Substitutions in a nanobody against an Emiliania huxleyi peptidylprolyl isomerase

The target, a peptidylprolyl isomerase or one domain of it: MGKKQPEADPPVRVETTTEGDGKTYPSHGDALTVHYTGRLAKSDEVFDNSRERAPFSFTLGAGTVIRGWELGVASMSLGQRATLSISAEAAYGRKGCDQRGNASGTGFIPPNAALIFDVELLDI

The starting nanobody: QVQLQESGGGLVQAGGSLRLSCAASGRTGDLHIMGWFRQAPGKEREFVAAIIRRNGVTNYADSVKGRFTISRDNAKNTVYLQMNSLKPEDTAVYYCAANDRYRGAGDFDYWGQGTQVTVSS

Computed backbone of the complex, before any changes:
Amino acid sequence: MGKKQPEADPPVRVETTTEGDGKTYPSHGDALTVHYTGRLAKSDEVFDNSRERAPFSFTLGAGTVIRGWELGVASMSLGQRATLSISAEAAYGRKGCDQRGNASGTGFIPPNAALIFDVELLDI
Amino acid sequence: QVQLQESGGGLVQAGGSLRLSCAASGRTGDLHIMGWFRQAPGKEREFVAAIIRRNGVTNYADSVKGRFTISRDNAKNTVYLQMNSLKPEDTAVYYCAANDRYRGAGDFDYWGQGTQVTVSS
Repeated sequence: MGKKQPEADPPVRVETTTEGDGKTYPSHGDALTVHYTGRLAKSDEVFDNSRERAPFSFTLGAGTVIRGWELGVASMSLGQRATLSISAEAAYGRKGCDQRGNASGTGFIPPNAALIFDVELLDI
Repeated sequence: QVQLQESGGGLVQAGGSLRLSCAASGRTGDLHIMGWFRQAPGKEREFVAAIIRRNGVTNYADSVKGRFTISRDNAKNTVYLQMNSLKPEDTAVYYCAANDRYRGAGDFDYWGQGTQVTVSS
């Protein structure tokens, strides 16, 4: 009997907490500006929080952010706030990320960590 | 290249107010976020307030929320920090900072030289 593998977690689930305008959506190449708070899904430990520093900007499609953000934030409209639940594979995967000591960095994310982000899309 | 020039610092009694200005000059067309940071002696620089130039969205450190207001005048390439109900704990050098739109990781590329704010009890 063949054993069927469990269906893989989706790369990101987006749960809206504040509705956006429902009209203005990101396109490839847009510079997006967000506030975010990032937590490890397992421990609920905050590893990064732009709300204590300044809004964060990135170019959609440039590959400078994790895949879960590329997919999740692209589905949000201007002004939307949402919880993004991101699988480890769509985040930093087996490698993790250690930017402790870098004031603008993400801090420490262990290998194979699923992440939860509270994201607000501030400008497109 | 962008230059930032702060002004408006000084000595004020607790409970008083000051208004800081930061004028940007040079190639300012790509500036996106401007903000204020402060550093007290023996402490690390800390975030105070930021504003997105394009749409006016602001955020503040918890320690200044309700007392400080950041605003902008894009025609003058200037941001302001209105500081009300000042406390001795607000004593610090205040730095203006700015970045351009495509900067990743939320860092600021441009910094002013700072202006001293001293709040006496």

The site on the target comprised a short helix (Ser50 to Glu52), the loop after it (Arg53, Ala54, Pro55), strand residues Ala31, Thr33, His35 and Phe56 to Thr59, and the C-terminal Leu122, Asp123 and Ile124. Numbering is sequential along each chain, without an antibody scheme. Every structure and binding outcome here was computed; none was measured. Each variant was compared with the parent, the best nanobody up to that point.

1. Arginine 54 in CDR2 was changed to lysine, and aspartate 107 in CDR3 to glycine. The arginine had formed a salt bridge with target Asp123 and a hydrogen bond to the Ile124 backbone, while the aspartate had hydrogen-bonded to target Ser104. Predicted binding was reduced. Lysine preserved both interactions, but glycine made no steady contact, so the lost bond or a looser loop may have been responsible.

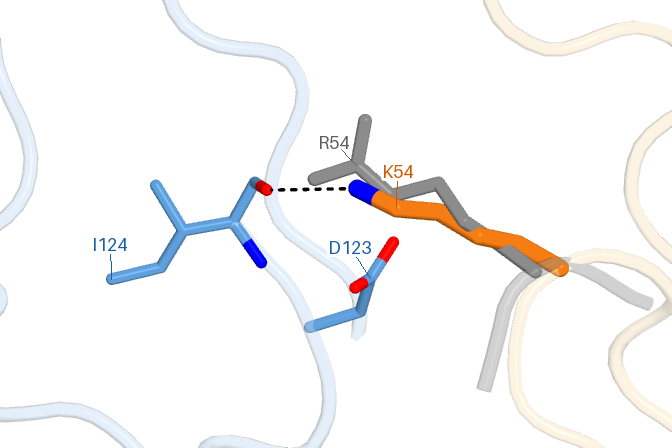
Arginine 54 to lysine beside target Asp123 and Ile124, with the old side chain gray, the new one orange and target residues blue. Dashes in these pictures mark polar contacts in a single prediction; the text counts only contacts that most of the models share.

2. This variant took isoleucine 33 in CDR1, which lay against target Pro55, to phenylalanine, and arginine 54, the partner of target Asp123, to histidine. Predicted binding was greatly reduced, and no reliable complex emerged. The ring may have crowded Pro55, and histidine is shorter than arginine and mostly uncharged; either could have mattered.

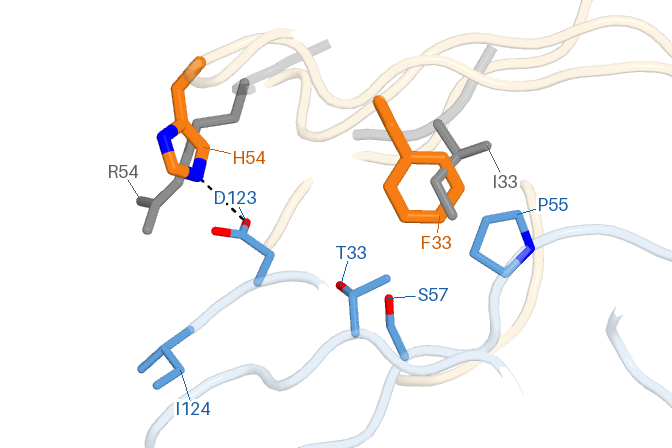
Isoleucine 33 to phenylalanine and arginine 54 to histidine, with target Pro55 and Asp123.

3. Glycine 106 in CDR3, which only grazed target Pro55 and Phe56, became leucine. The result was a large reduction in predicted binding, with no dependable placement of the nanobody. A branched, nonpolar side chain probably fitted this spot poorly.

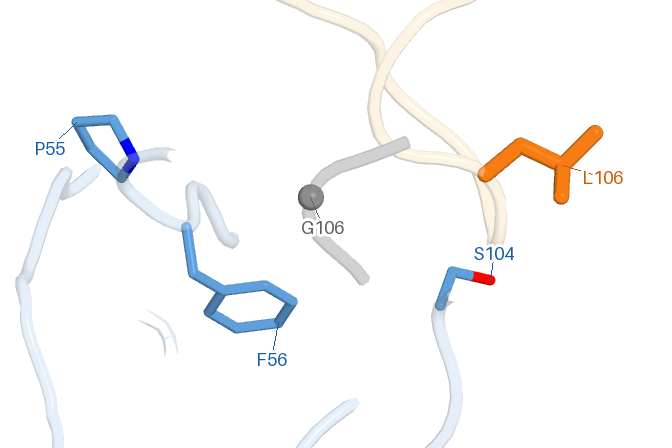
Glycine 106 to leucine, overlaid on the parent's pose, near target Pro55, Phe56 and Ser104.

4. Asparagine 59 in CDR2 went to lysine, together with alanine 105 in CDR3 to isoleucine. The asparagine had hydrogen-bonded to target His35, and the alanine had rested on target Phe56. Predicted binding was sharply reduced, and the complex could not be modelled with confidence. Both replacements were bulkier, and lysine cannot accept hydrogen bonds as an amide does, but their effects could not be separated.

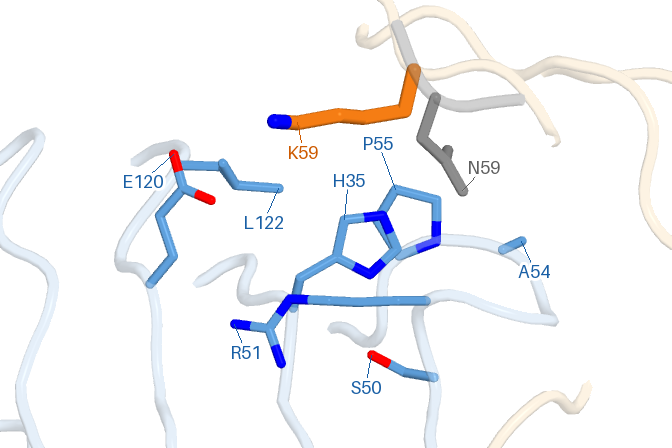
Asparagine 59 to lysine among target His35, Arg51, Pro55 and Glu120.

5. Tyrosine 102 in CDR3, packed against target Ala31, was changed to leucine. This greatly reduced predicted binding. Leucine found no lasting contact, suggesting that the reach and flat face of the ring were needed to cover this strand.

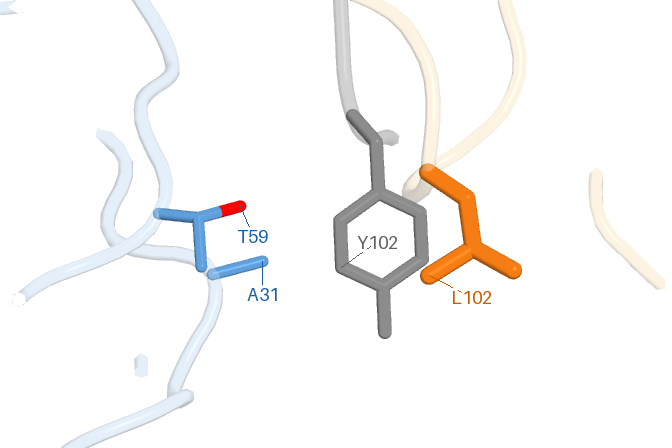
Tyrosine 102 to leucine, with target Ala31 and Thr59.

6. Valine 57 in CDR2 became isoleucine, and glycine 106 became asparagine. The valine had just brushed target Leu122, and the glycine target Pro55 and Phe56. Predicted binding was improved, and this variant became the parent. Ile57 now packed against Leu122 and Asn106 against Phe56, although the nanobody's Asp107 lost its bond to target Ser104. Both substitutions plausibly filled small gaps, but neither was tested alone.

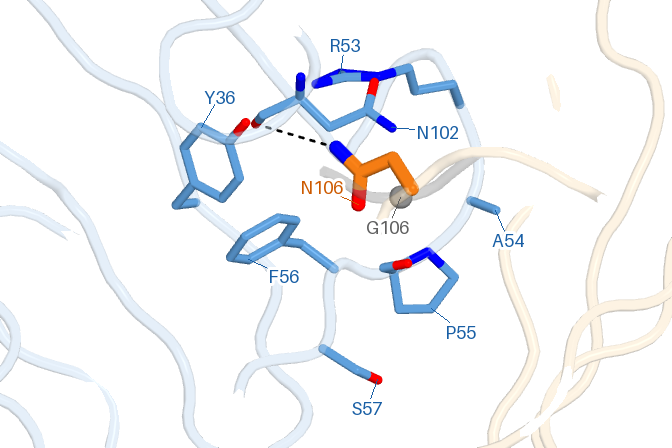
Glycine 106 to asparagine near target Tyr36, Pro55, Phe56 and Ser57.

7. Phenylalanine 108 in CDR3, which covered target Ala54, was changed to proline. Predicted binding was reduced. Proline made no steady contact, and the interface shifted: the nanobody gained contacts with target Thr33, Tyr36 and Thr59 but lost hydrogen bonds to Ser57 and Ile124. The gains apparently did not make up for these losses and the missing ring.

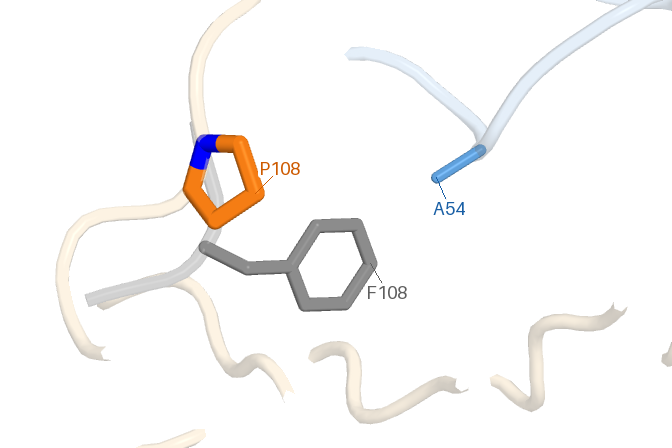
Phenylalanine 108 to proline beside target Ala54.

8. Asparagine 59 to glutamine was paired with phenylalanine 108 to tyrosine. In this parent the asparagine lay against target His35 and bonded to the Arg53 backbone, while the phenylalanine sat on target Ala54. Predicted binding was heavily reduced, leaving no trustworthy pose. An extra methylene could have misplaced the amide, or the added hydroxyl could have lacked room.

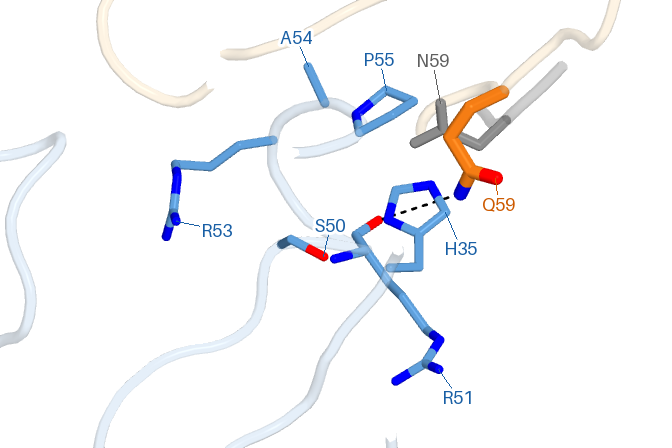
Asparagine 59 to glutamine near target His35, Arg51 and Arg53.

9. Isoleucine 52 in CDR2 went to threonine, and tyrosine 102 to phenylalanine. The isoleucine had spanned target Pro55 and Leu122, and the tyrosine had touched target Ala31. A large reduction in predicted binding followed, and docking became uncertain. Threonine put a smaller, polar group into a hydrophobic contact, though the loss of the tyrosine hydroxyl may also have counted.

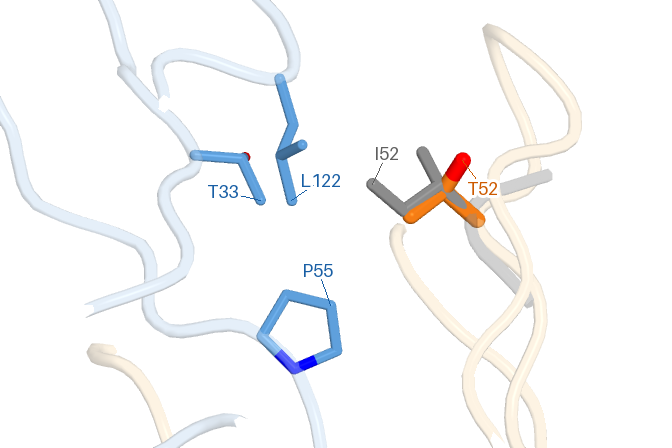
Isoleucine 52 to threonine, overlaid on the parent's pose, with target Thr33, Pro55 and Leu122.

10. Isoleucine 52, lying against target Pro55 and Leu122, was next changed to valine alone. Predicted binding was greatly reduced, again without a reliable complex. Valine is still hydrophobic and only one carbon smaller, so the full length of isoleucine seemed necessary to bridge those residues.

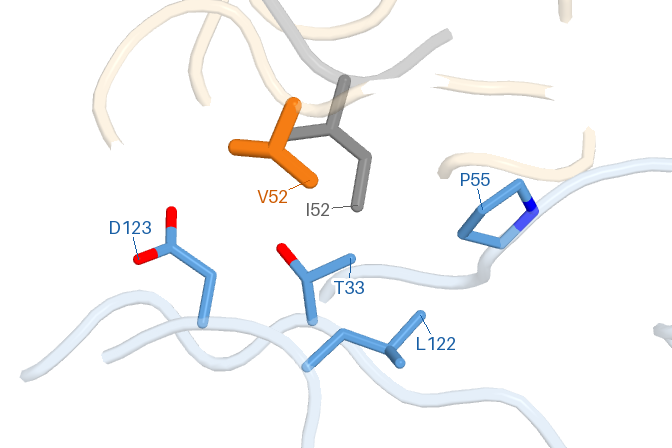
Isoleucine 52 to valine near target Thr33, Pro55 and Leu122.

11. Asparagine 106, resting on target Phe56, became methionine. This reduced predicted binding, even though methionine kept that contact and also reached target Arg53 and Ser104. The contacts did not explain the result, but a compact polar group may suit the position better than a long nonpolar one.

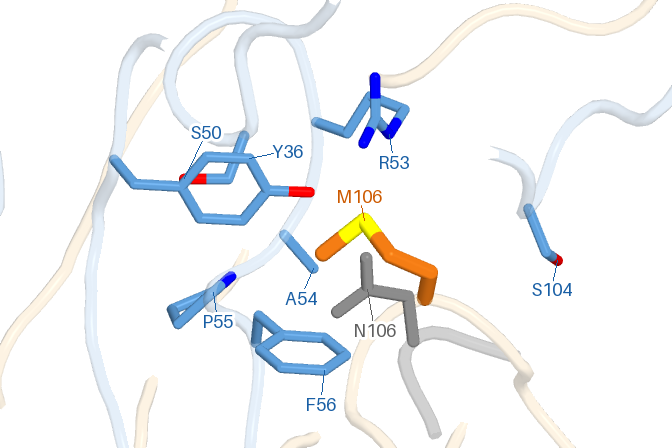
Asparagine 106 to methionine among target Arg53, Phe56 and Ser104.

12. Arginine 54, which held target Asp123 and the Ile124 backbone, was changed to asparagine. Predicted binding was strongly reduced. The short, neutral amide scarcely reached Asp123, and both interactions disappeared. This acidic end of the target appeared to need a long, positively charged partner.

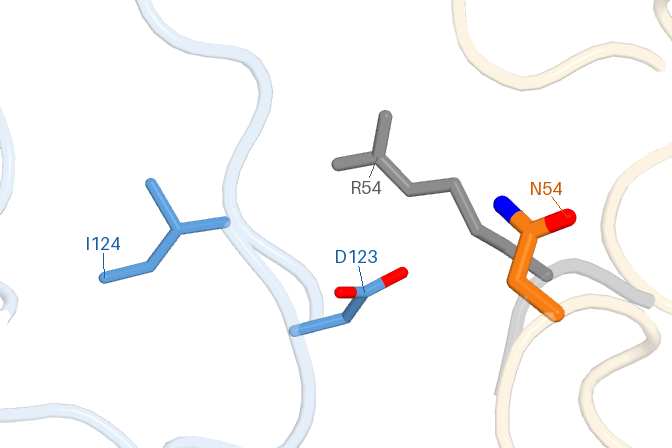
Arginine 54 to asparagine beside target Asp123 and Ile124.

13. Alanine 50 in CDR2, which in the starting complex sat against target Ala54, went to methionine. The reduction in predicted binding was large, and no convincing pose was found. Where two alanines met, there was probably no room for a long side chain.

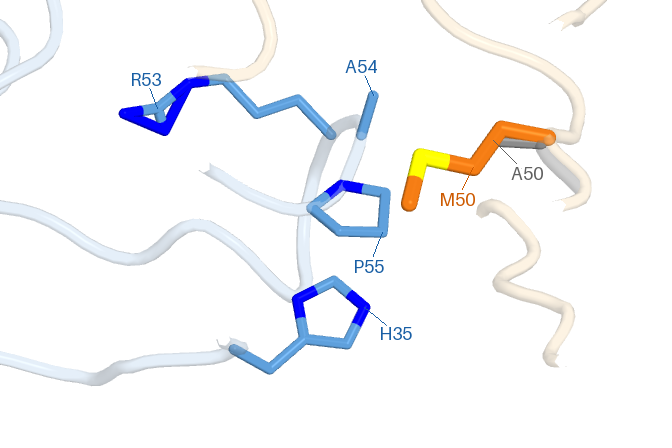
Alanine 50 to methionine, overlaid on the parent's pose, near target Arg53, Ala54 and Pro55.

14. Alanine 50 to threonine was combined with asparagine 55 to serine, also in CDR2. The alanine had faced target Ala54, and the asparagine had hydrogen-bonded to the backbone of target Leu122. Predicted binding was greatly reduced, with the nanobody's position left unresolved. Threonine may have been too bulky, serine too short, or both.

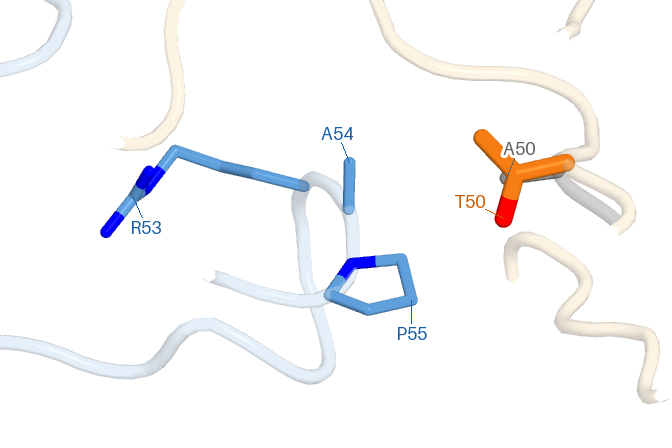
Alanine 50 to threonine beside target Arg53, Ala54 and Pro55.

15. Asparagine 99 in CDR3, which had no steady contact with the target, was changed to arginine. Predicted binding was improved, making this the new parent. Arg99 hydrogen-bonded to the backbone of target Pro55, and its longer reach was the likely advantage. Elsewhere, the nanobody's His32 traded hydrogen bonds to target Thr33 and Ser57 for packing on Thr33 and a bond to Asp123. Its Arg101 left target Ala31, and its Asp62 came near the like-charged target Glu52.

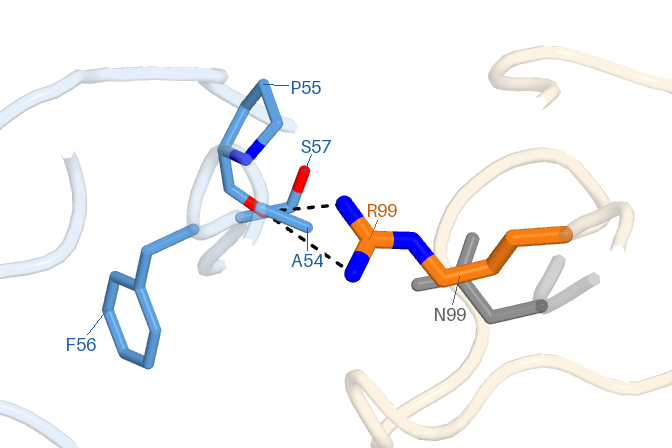
Asparagine 99 to arginine near target Ala54, Pro55, Phe56 and Ser57.

16. Phenylalanine 108, still on target Ala54, became leucine. Predicted binding was reduced. Leucine hardly touched Ala54, and the nanobody's Tyr102 and Asn106 lost contacts along the target's Ser57 and Phe58 strand, despite new bonds from its Arg99 and Arg101. The phenyl ring may have helped to position the rest of CDR3.

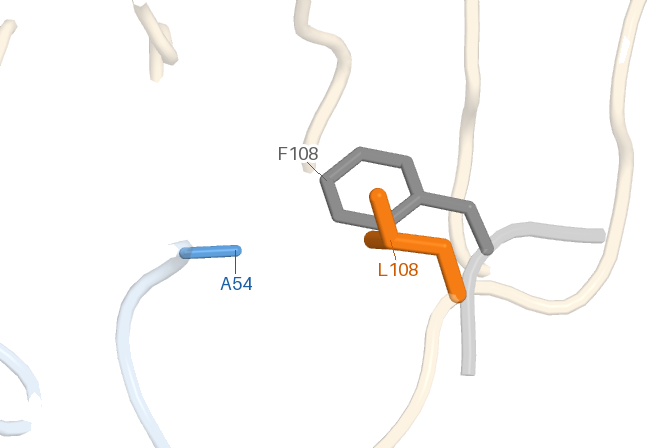
Phenylalanine 108 to leucine beside target Ala54.

17. The same phenylalanine 108, over target Ala54, was changed to tryptophan. This reduced predicted binding. Tryptophan retained the contact, and the nanobody's Arg101 engaged target Asp123 and Ile124, but its Tyr102 came away from target Ser57 and Phe58. A larger ring, like a smaller side chain, seemed to unsettle the loop.

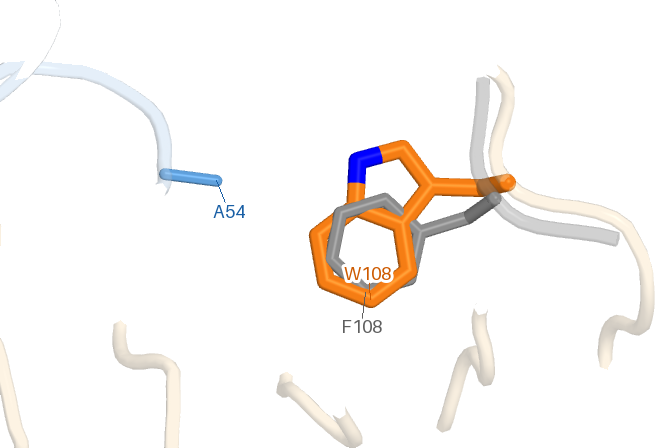
Phenylalanine 108 to tryptophan beside target Ala54.

The best design was variant 15, carrying valine 57 to isoleucine, asparagine 99 to arginine and glycine 106 to asparagine. Its interface was modelled with confidence, and predicted binding was greatly improved over the start.

Its sequence: QVQLQESGGGLVQAGGSLRLSCAASGRTGDLHIMGWFRQAPGKEREFVAAIIRRNGITNYADSVKGRFTISRDNAKNTVYLQMNSLKPEDTAVYYCAARDRYRGANDFDYWGQGTQVTVSS

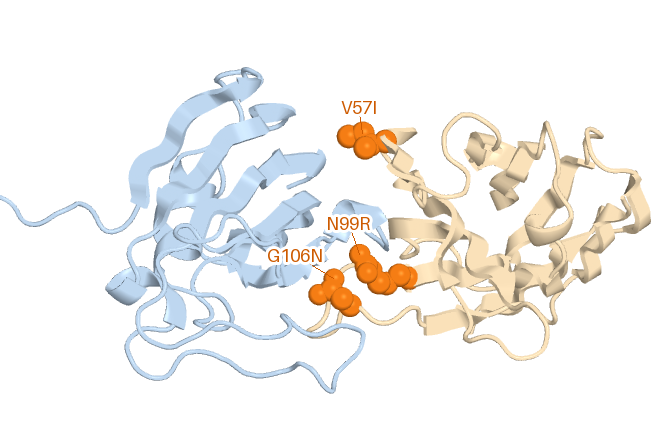
The final complex, with the target pale blue, the nanobody pale orange and side chains that differ from the start as orange spheres.

Overall, the predictions favored closely fitted hydrophobic side chains over the target's Ala54, Pro55 and Leu122: isoleucine at nanobody position 52, phenylalanine at 108 and a small alanine at 50, alongside Ile33, Phe47 and Ile57. They also favored Tyr102 across target Ala31, Ser57 and Phe58, and a long cation, Arg54, at target Asp123 and Ile124.

Exposed target backbone supplied much of the rest in the model. The nanobody's Arg99 bonded to it at Pro55, Asn106 at Ser57, Asn55 at Leu122, and Asn59 at Arg51 and Arg53, although Asn55 and Asn59 were only ever changed in pairs with other residues. The predictions argued against added bulk at nanobody position 50, shorter side chains at 52 or 54, leucine at 102, large nonpolar residues at 106, and every replacement tried at 108.